# Designing an antibody Fv against a Burkholderiaceae monooxygenase

Target, antibiotic biosynthesis monooxygenase (modular protein), possibly a single domain: MRGIVAKIKVKEGREAEFEVLANGLVTESRREAGCLSYDLWRSDEAREYVFIERYGDEAAAQAHVKSDHYRRIGRQMGALMDGVPTVFRLALLESDAGVATADQVHVSDGYNDSARAMLVARWLNHFGVDDARRLDLGTLGAIQQYVENGVPPPERAA

Starting Fv, with heavy (H:) and light (L:) chains each numbered sequentially: VH: QVQLVQSGAEVKKPGASVKVSCKAFGYDFYYDYIHWVRQAPGQGLEWVGWINPSEESTKYAQKFQGRVTMTRDTSISTAYMELSRLRSDDTAVYYCAREGEYDFLWWLDVWGQGTMVTVSS VL: DIQMTQSPSSVSASVGDRVTIACRASQDISSYLNWYQQRPGKAPQLLIYAANNLQSGVPSRFSGSGSGTDFTLTINSLQPEDFATYYCQQDYTLTATFGGGTKLEIK

Predicted structure:
């Protein structure tokens, strides 16, 4: 299972226009055979939105970013963005220790996967990360550990 | 490693058609758009259109609407551009190029070597 | 259709010079502008994407700037291999419109 978290800052005054386009992208993306879930979230930060996406495998994730609707709608959304989006490409880490039945319950509740993705986005904001490819390995490892343990960033970030 | 290899030079008479091929190596051809761009002698680059190999969708520059057809054969990782009713001003080098994507950004990162098409009486 | 205008159409310069090439779009294209280098007899090569991001392997003497309608490619301390033609290309729409090109010639 593959995940994508895309954090997007939108130009001031363009939020409503972005939401219309972004919801159109949600609609089209949910029709993809390999798309397991595709959700748009508003962040606690002003003018900040997060796509949280799940795909059955790497090929399905590639099919999404190479689709006609992604390219068409993505260009329109890009004109409304304030800077370059921050995108993380994720692989599901699965628990195996006697949790198979509990995992089946949690799998039926997609909320837990979305909550983890939002926690990643909050930690990236805390560290001021604008480009995930430039994130040092130590910081990445810390974020992964905090997210795995359900630890949120401090509320009073400087 | 990642490369696009095009068919050889063509000489055509006005009114004929030409079909240029572009074979992909070193990546999964199915997912990446192929653009076609031409360059007349001593002139700049002119976009002709693109094809999405996975969805079989195309888009053509308005100038070429009705004369260009882009196709592909995924079993041999090959894209094609056919230009019909050739005129002398269709004489150009025709390039294929792969579209790269990252984080809502697009560019043409891998180019074929070009195919010279000469249209003369 | 978006029109892309490059200036100058050609420039003569010496090794070690600093050169600036301009590209103007007929409408706001945000940062959806790419720069390509084409050496004589060769296919174009991607140089800069999204206005100011260097492609892997491109020397740091190249830089891009601008957003909206006005964009600039700058080459600091020209090298012999930099004498080529440079093209901007918008990809704000699904049509990849190119500028007319700027030929950089050795003086």
């Amino acid at each position: 299972m593959r995940g994508i978290v895309a954090k997007i800052k939108v130009k001031e005054g363009r939020e409503a226009e972005f939401e219309v386009l972004a919801n159109g992208l949600v609609t089209e993306s949910r029709r993809e055979a390999g798309c397991l879930s595709y959700d748009l979230w508003r962040s606690d930060e002003a003018r900040e939105y997060v796509f949280i996406e799940r795909y059955g495998d790497e090929a399905a994730a590639q099919a999404h970013v190479k689709s006609d609707h992604y390219r068409r709608i993505g260009r329109q959304m890009g004109a409304l963005m304030d800077g370059v989006p921050t995108v993380f490409r994720l692989a599901l880490l699965e628990s195996d220790a006697g949790v198979a039945t509990a995992d089946q319950v949690h799998v039926s509740d997609g909320y837990n996967d979305s909550a983890r993705a939002m926690l990643v986005a909050r930690w990236l904001n805390h560290f001021g990360v604008d480009d995930a490819r430039r994130l040092d390995l130590g910081t990445l490892g810390a974020i992964q550990q905090y997210v795995e343990n359900g630890v949120p960033p401090p509320e009073r970030a400087a | 490693q990642v490369q696009l290899v095009q068919s050889g030079a063509e000489v055509k008479k006005p009114g004929a058609s030409v079909k240029v091929s572009c074979k992909a190596f070193g990546y999964d051809f199915y997912y990446d758009y192929i653009h076609w761009v031409r360059q007349a002698p001593g002139q700049g680059l002119e976009w002709v259109g693109w094809i999405n190999p996975s969805e079989e969708s195309t888009k053509y520059a308005q100038k070429f609407q009705g004369r260009v057809t882009m196709t592909r054969d995924t079993s041999i990782s090959t894209a094609y551009m056919e230009l019909s009713r050739l005129r002398s001003d269709d004489t150009a080098v025709y390039y294929c190029a792969r579209e790269g994507e990252y984080d809502f950004l697009w560019w043409l990162d891998v180019w074929g070597q070009g195919t010279m098409v000469t249209v003369s009486s | 259709d978006i029109q892309m205008t490059q200036s100058p159409s050609s420039v003569s310069a010496s090794v070690g010079d600093r050169v600036t090439i301009a590209c103007r779009a007929s409408q706001d294209i945000s940062s959806y502008l790419n720069w390509y280098q084409q050496r004589p007899g060769k296919a174009p090569q991607l140089l800069i994407y999204a206005a100011n991001n260097l492609q892997s392997g491109v020397p740091s003497r190249f830089s891009g700037s601008g957003s909206g309608t006005d964009f600039t490619l700058t080459i600091n301390s020209l090298q012999p291999e930099d004498f080529a033609t440079y093209y901007c290309q918008q990809d704000y729409t699904l049509t990849a419109t190119f500028g007319g090109g700027t030929k950089l010639e050795i003086k």

All structures and binding effects here come from computation rather than experiment.

## Round 1

H:Glu99 forms salt bridges with target Arg71 and Arg75, and H:Glu101 hydrogen-bonds to target Tyr70. What do H:E99D and H:E101R do?

They are predicted to diminish binding sharply. No reliable pose emerges, but a shorter acid may struggle to reach the arginines, and added positive charge may repel them.

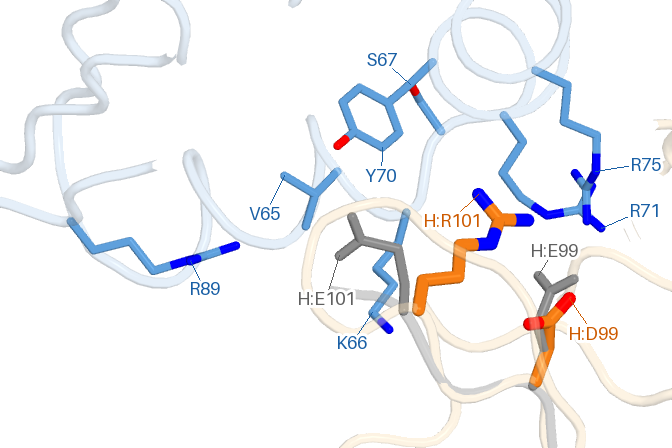
H:E99D and H:E101R are overlaid on the parent's pose near target Tyr70, Arg71 and Arg75, with old side chains gray, new ones orange and target residues blue. These views use one predicted model apiece and draw its polar contacts as dashes; the discussion ignores those that don't recur across predictions.

## Round 2

H:Tyr102 rests against target Arg89 and hydrogen-bonds to Arg133, while L:Ser30 grazes target Gly78 and Ala79. How do H:Y102D and L:S30I fare?

Predicted binding is reduced. H:Asp102 makes no lasting contact, and H:Asp103 leaves target Val87. L:Ile30 meets target Ala79 as L:Tyr92 loses it, and L:Tyr32 trades target Gly78 for a hydrogen bond to Arg75's backbone. The lost packing probably outweighs the gains.

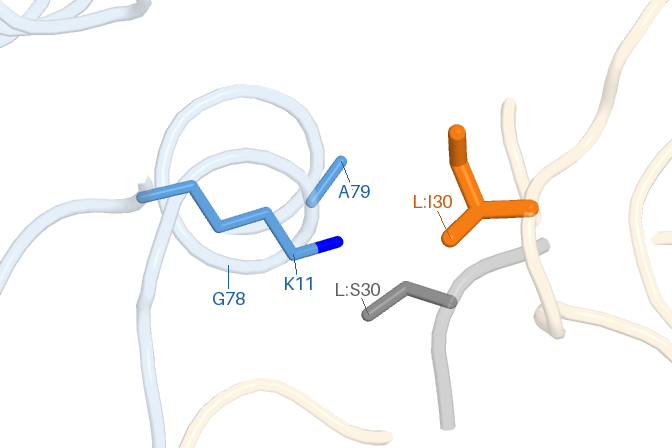
L:S30I is shown beside target Lys11, Gly78 and Ala79.

## Round 3

H:Phe104 nestles among target Tyr70, Gly74, Met77, Met81 and Pro85. What if H:F104V accompanies H:E99D, which shortens the acid bridging target Arg71 and Arg75?

This variant is expected to be a much weaker binder. Its pose is uncertain. Valine may underfill the hydrophobic pocket, though either change could be responsible.

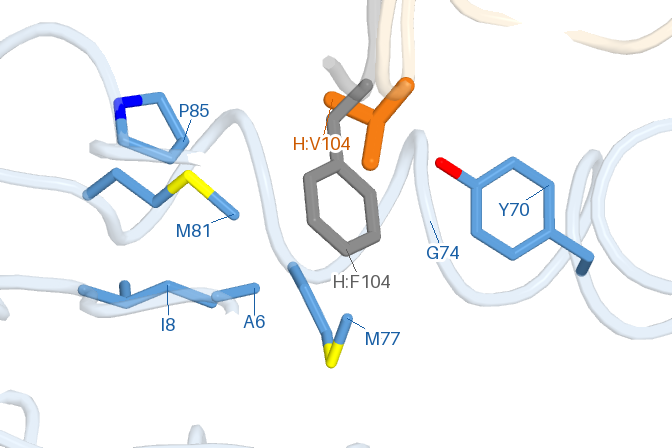
H:F104V appears with target Tyr70, Met77, Met81 and Pro85.

## Round 4

H:Tyr31 lies against target Gln62, Ala63 and Lys66, while H:Tyr33 touches target Arg71 and hydrogen-bonds to Asp68. What follows from H:Y31R and H:Y33W?

The pair is predicted to impair binding. Without a dependable pose, reasons are tentative: arginine may repel target Lys66, and tryptophan lacks the hydroxyl that suits Asp68.

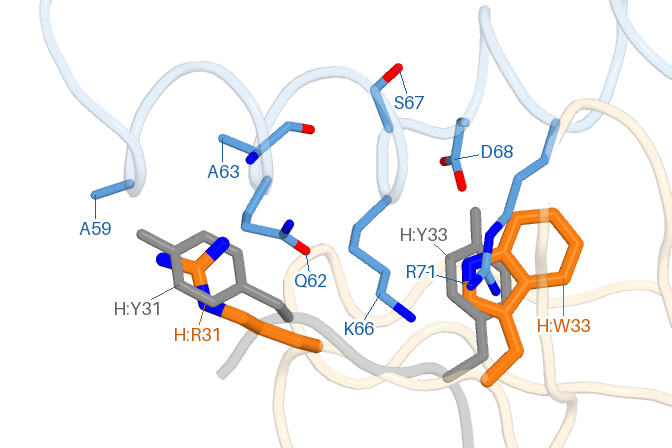
H:Y31R and H:Y33W are drawn near target Gln62, Lys66, Asp68 and Arg71.

## Round 5

H:Y33F and H:Y102F remove the hydroxyls from tyrosines that hydrogen-bond to target Asp68 and Arg133, respectively. How does binding respond?

Predicted binding is reduced. The rings still touch target Arg71 and Arg89, but those hydrogen bonds vanish, as do the ones from H:Asn52, H:Glu55 and H:Ser57 to target Asp68. H:Tyr33 may therefore help organize a wider network.

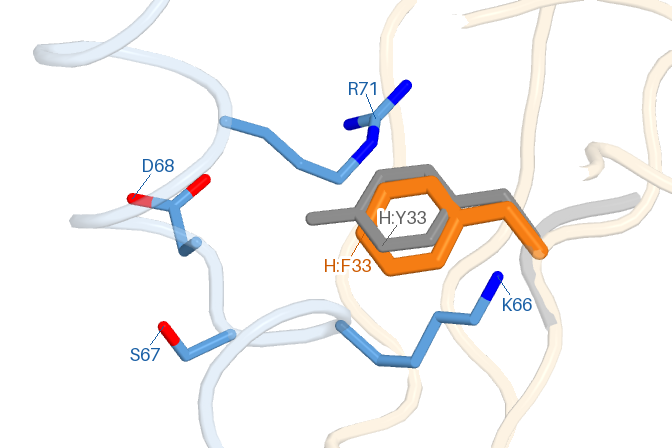
H:Y33F is shown with target Asp68 and Arg71.

## Round 6

H:Asn52 hydrogen-bonds to target Asp68, and L:Thr93 brushes target Arg75. What comes of H:N52D with L:T93N?

The combination is predicted to be harmful. The pose moves, neither new residue holds a contact, and H:Tyr33, H:Glu55 and H:Ser57 lose their hydrogen bonds to target Asp68. Repulsion between the aspartates is a plausible cause.

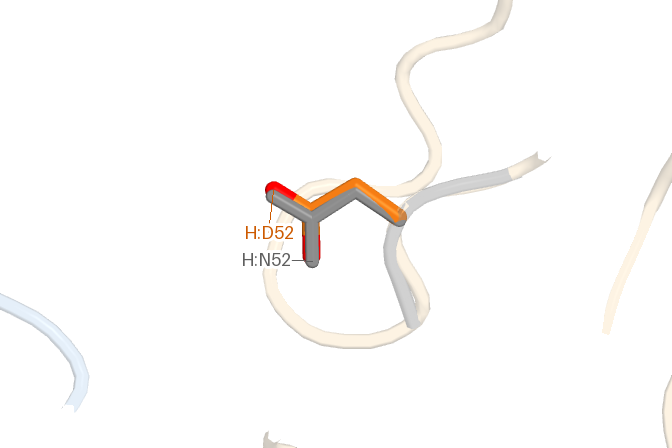
H:N52D is shown with the parent overlaid on the new pose and no target residue near enough to draw.

## Round 7

H:Tyr102 contacts target Arg89 and Arg133, and H:Phe104 occupies the pocket by target Met77. What is the effect of H:Y102K with H:F104Y?

They are predicted to boost binding, and this variant becomes the parent. H:Tyr104 keeps the pocket contacts and its backbone hydrogen bond to target Tyr70, and also reaches target Ile8. H:Lys102 only skims target Arg89, and H:Glu55 loses its bond to target Asp68's backbone. Fuller pocket occupancy may explain the gain, although neither change is tested alone.

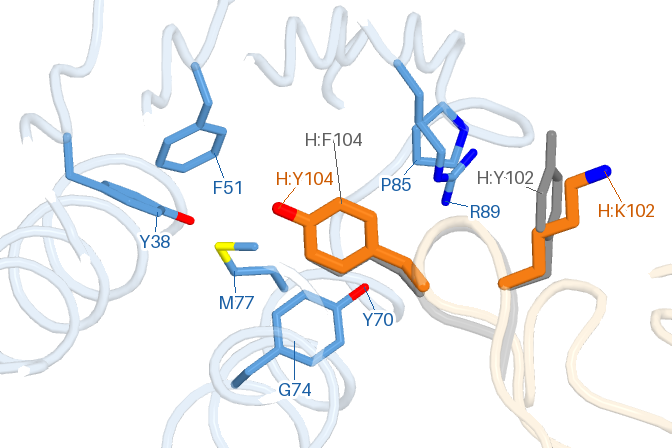
H:F104Y and H:Y102K appear among target Tyr38, Phe51, Tyr70, Met77 and Arg89.

## Round 8

H:Asp32 forms a salt bridge with target Lys66, while L:Ser30 lightly touches target Gly78. How do H:D32W and L:S30T compare with the parent?

A weaker binder is expected. H:Trp32 leans on target Lys66, and L:Thr30 only grazes target Lys11, Gly78 and Ala79. Packing seems a poor substitute for the charge pair.

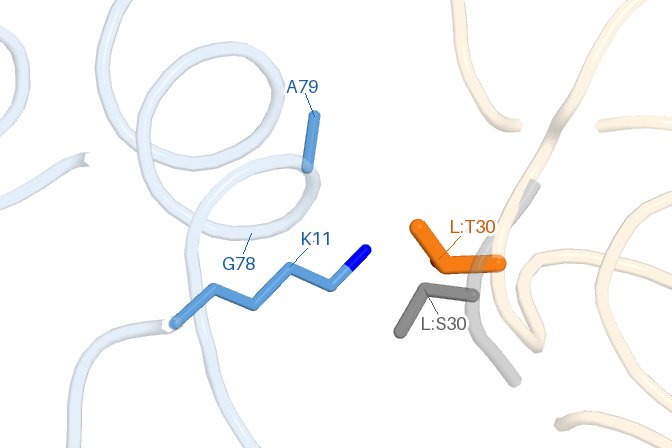
L:S30T is drawn beside target Lys11, Gly78 and Ala79.

## Round 9

H:Asp103 touches target Val87 and pairs with Arg89, much as H:Asp32 pairs with target Lys66. What happens with H:D32W and H:D103F?

Predicted binding is greatly reduced. No trustworthy pose is found, but replacing these acids with bulky rings probably leaves the target's basic residues without polar partners.

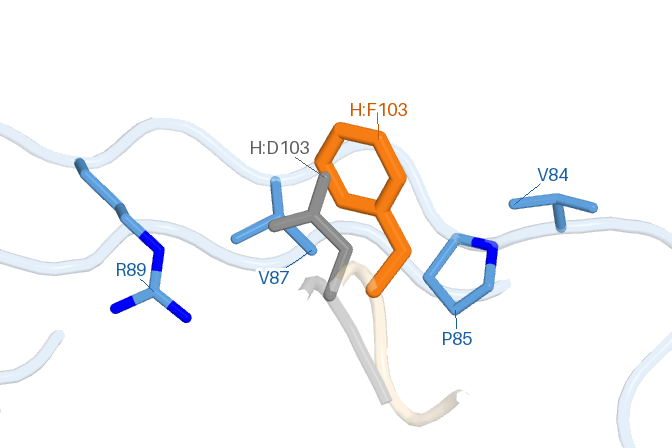
H:D103F is shown near target Val84, Pro85, Val87 and Arg89.

## Round 10

H:Asp28 has no stable target contact, and H:Glu55 sits near the like charge of target Asp68. What do H:D28N and H:E55S bring?

Predicted binding is essentially unchanged, so the parent stays. H:Asn28 remains unengaged, and H:Ser55 just brushes target Asp68. Neither acid appears essential, and any relief from repulsion brings no evident net gain.

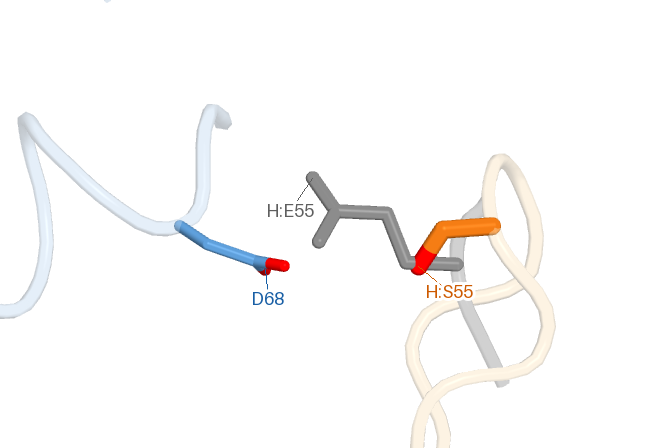
H:E55S appears beside target Asp68.

## Round 11

H:Lys102 skims target Arg89, while H:Tyr104 sits in the pocket lined by target Ile8, Met77 and Met81. How do H:K102N and H:Y104G fare?

They are predicted to impair binding severely. H:Asn102 holds no contact, H:Gly104 scarcely reaches target Tyr70, and H:Glu101 stops packing against that ring. The emptied pocket is the likeliest cause.

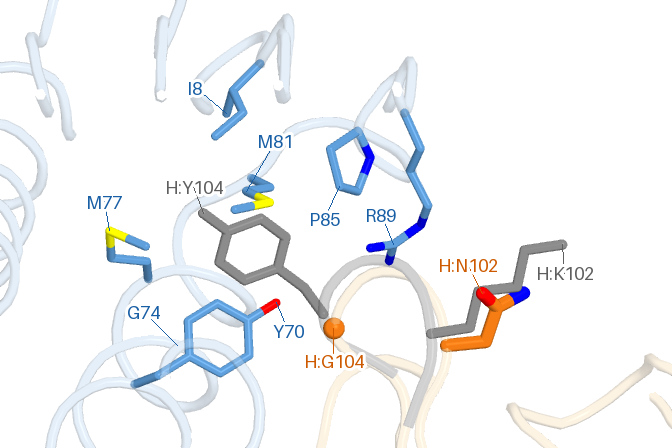
H:Y104G and H:K102N are drawn with target Ile8, Tyr70, Met77, Met81 and Arg89.

## Round 12

L:Asp91 hydrogen-bonds through its backbone to target Arg75. What results from L:D91E plus H:Y104Q, which replaces the ring in the pocket?

The result is expected to be a far weaker binder. L:Glu91 adds a salt bridge to target Arg75, and H:Glu55 regains its bond to target Asp68, but H:Gln104 retains only target Tyr70. Polar gains apparently cannot repay the lost hydrophobic packing.

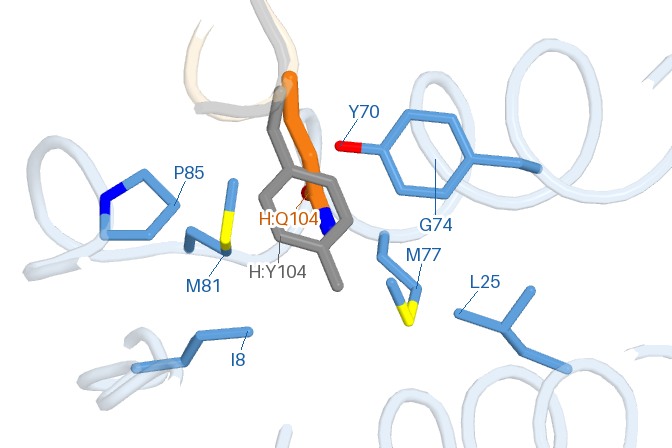
H:Y104Q is shown among target Ile8, Tyr70, Met77 and Met81.

## Round 13

H:Ser57 hydrogen-bonds to target Asp68, and H:Trp106 spans target Tyr70, Arg71, Gly74 and Arg75. What do H:S57G and H:W106M do?

Together they are predicted to be very harmful. H:Gly57 loses contact, and H:Met106 touches only target Arg75. Methionine probably cannot cover the helix as the broad indole does, though the missing serine hydroxyl may also matter.

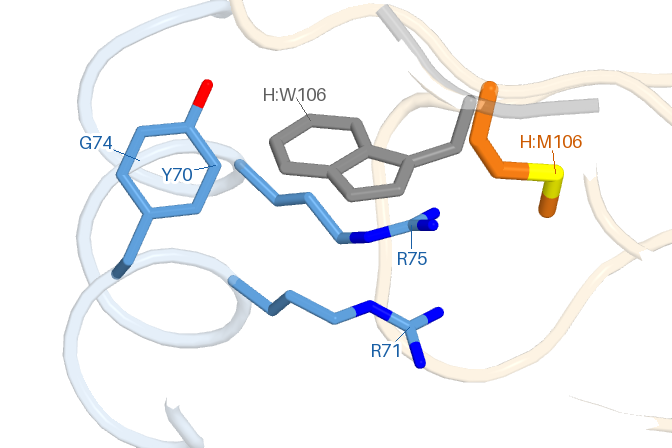
H:W106M appears with target Tyr70, Arg71, Gly74 and Arg75.

## Round 14

H:Asp103 contacts target Val87 and forms a salt bridge with Arg89, whereas L:Asn53 has no regular target partner. What follows from H:D103N and L:N53K?

Predicted binding is improved, and both changes enter the parent. H:Asn103 keeps target Val87 and hydrogen-bonds to Arg89, L:Lys53 grazes target Val84, and H:Glu55 again bonds to target Asp68's backbone. A neutral polar partner seems sufficient for Arg89, but the contacts do not clearly explain the gain.

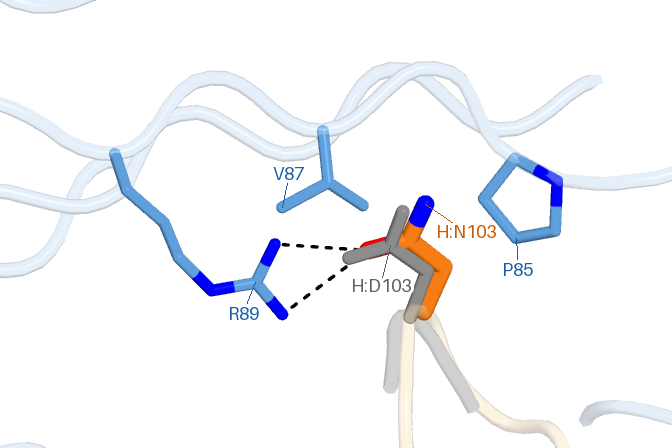
H:D103N is drawn near target Pro85, Val87 and Arg89.

## Round 15

H:Lys102 now has no persistent target contact, and L:Tyr92 rests on target Ala79. How does binding respond to H:K102P and L:Y92F?

These changes are predicted to diminish binding greatly. H:Pro102 is likewise unengaged, and L:Phe92 keeps target Ala79. However, H:Glu101 leaves target Tyr70 for Lys66, whose backbone gains a hydrogen bond from H:Asn52. Proline may distort CDR-H3, although its effect is not isolated.

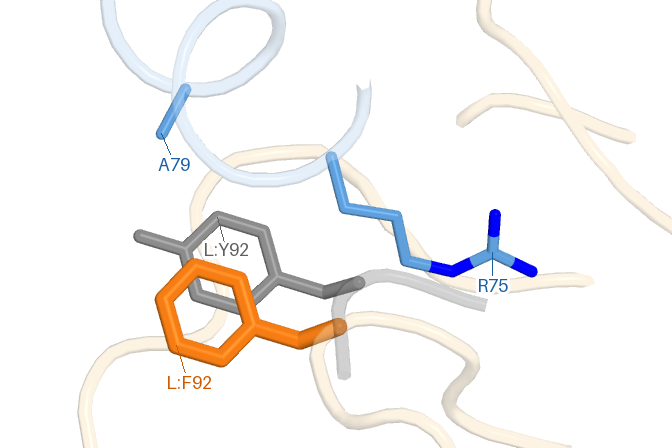
L:Y92F is shown beside target Arg75 and Ala79.

## What the target wants

The best design comes from round 14 and carries H:Y102K, H:D103N, H:F104Y and L:N53K. It is expected to be a much stronger binder than the start, with moderate confidence in its modelled interface.

Final sequence: VH: QVQLVQSGAEVKKPGASVKVSCKAFGYDFYYDYIHWVRQAPGQGLEWVGWINPSEESTKYAQKFQGRVTMTRDTSISTAYMELSRLRSDDTAVYYCAREGEKNYLWWLDVWGQGTMVTVSS VL: DIQMTQSPSSVSASVGDRVTIACRASQDISSYLNWYQQRPGKAPQLLIYAANKLQSGVPSRFSGSGSGTDFTLTINSLQPEDFATYYCQQDYTLTATFGGGTKLEIK

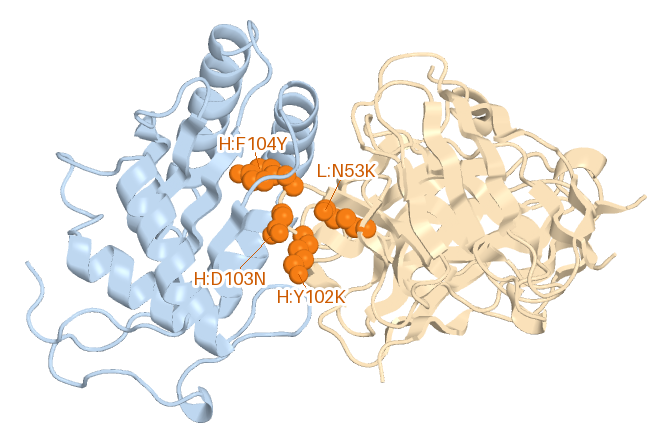
The final complex shows the target in pale blue, the binder in pale orange and the changed side chains as orange spheres.

The predictions favor large aromatics in CDR-H3: H:Tyr104 in the pocket formed by target Ile8, Tyr70, Met77, Met81 and Pro85, and H:Trp106 along the adjoining helix. They also favor hydrogen-bond donors around target Asp68 (H:Tyr33, H:Asn52 and H:Ser57) and acids facing basic residues, with H:Asp32 at target Lys66 and H:Glu99 at target Arg71 and Arg75. H:Glu101 suits target Tyr70, and the small, polar H:Asn103 suits target Arg89.

Because the changes come in pairs, single-position lessons remain inferences. The predictions argue against small or nonaromatic replacements for H:Tyr104 and H:Trp106, an acid in place of H:Asn52, bulky rings in place of H:Asp32 or H:Asn103, shortening H:Glu99, and proline in place of H:Lys102.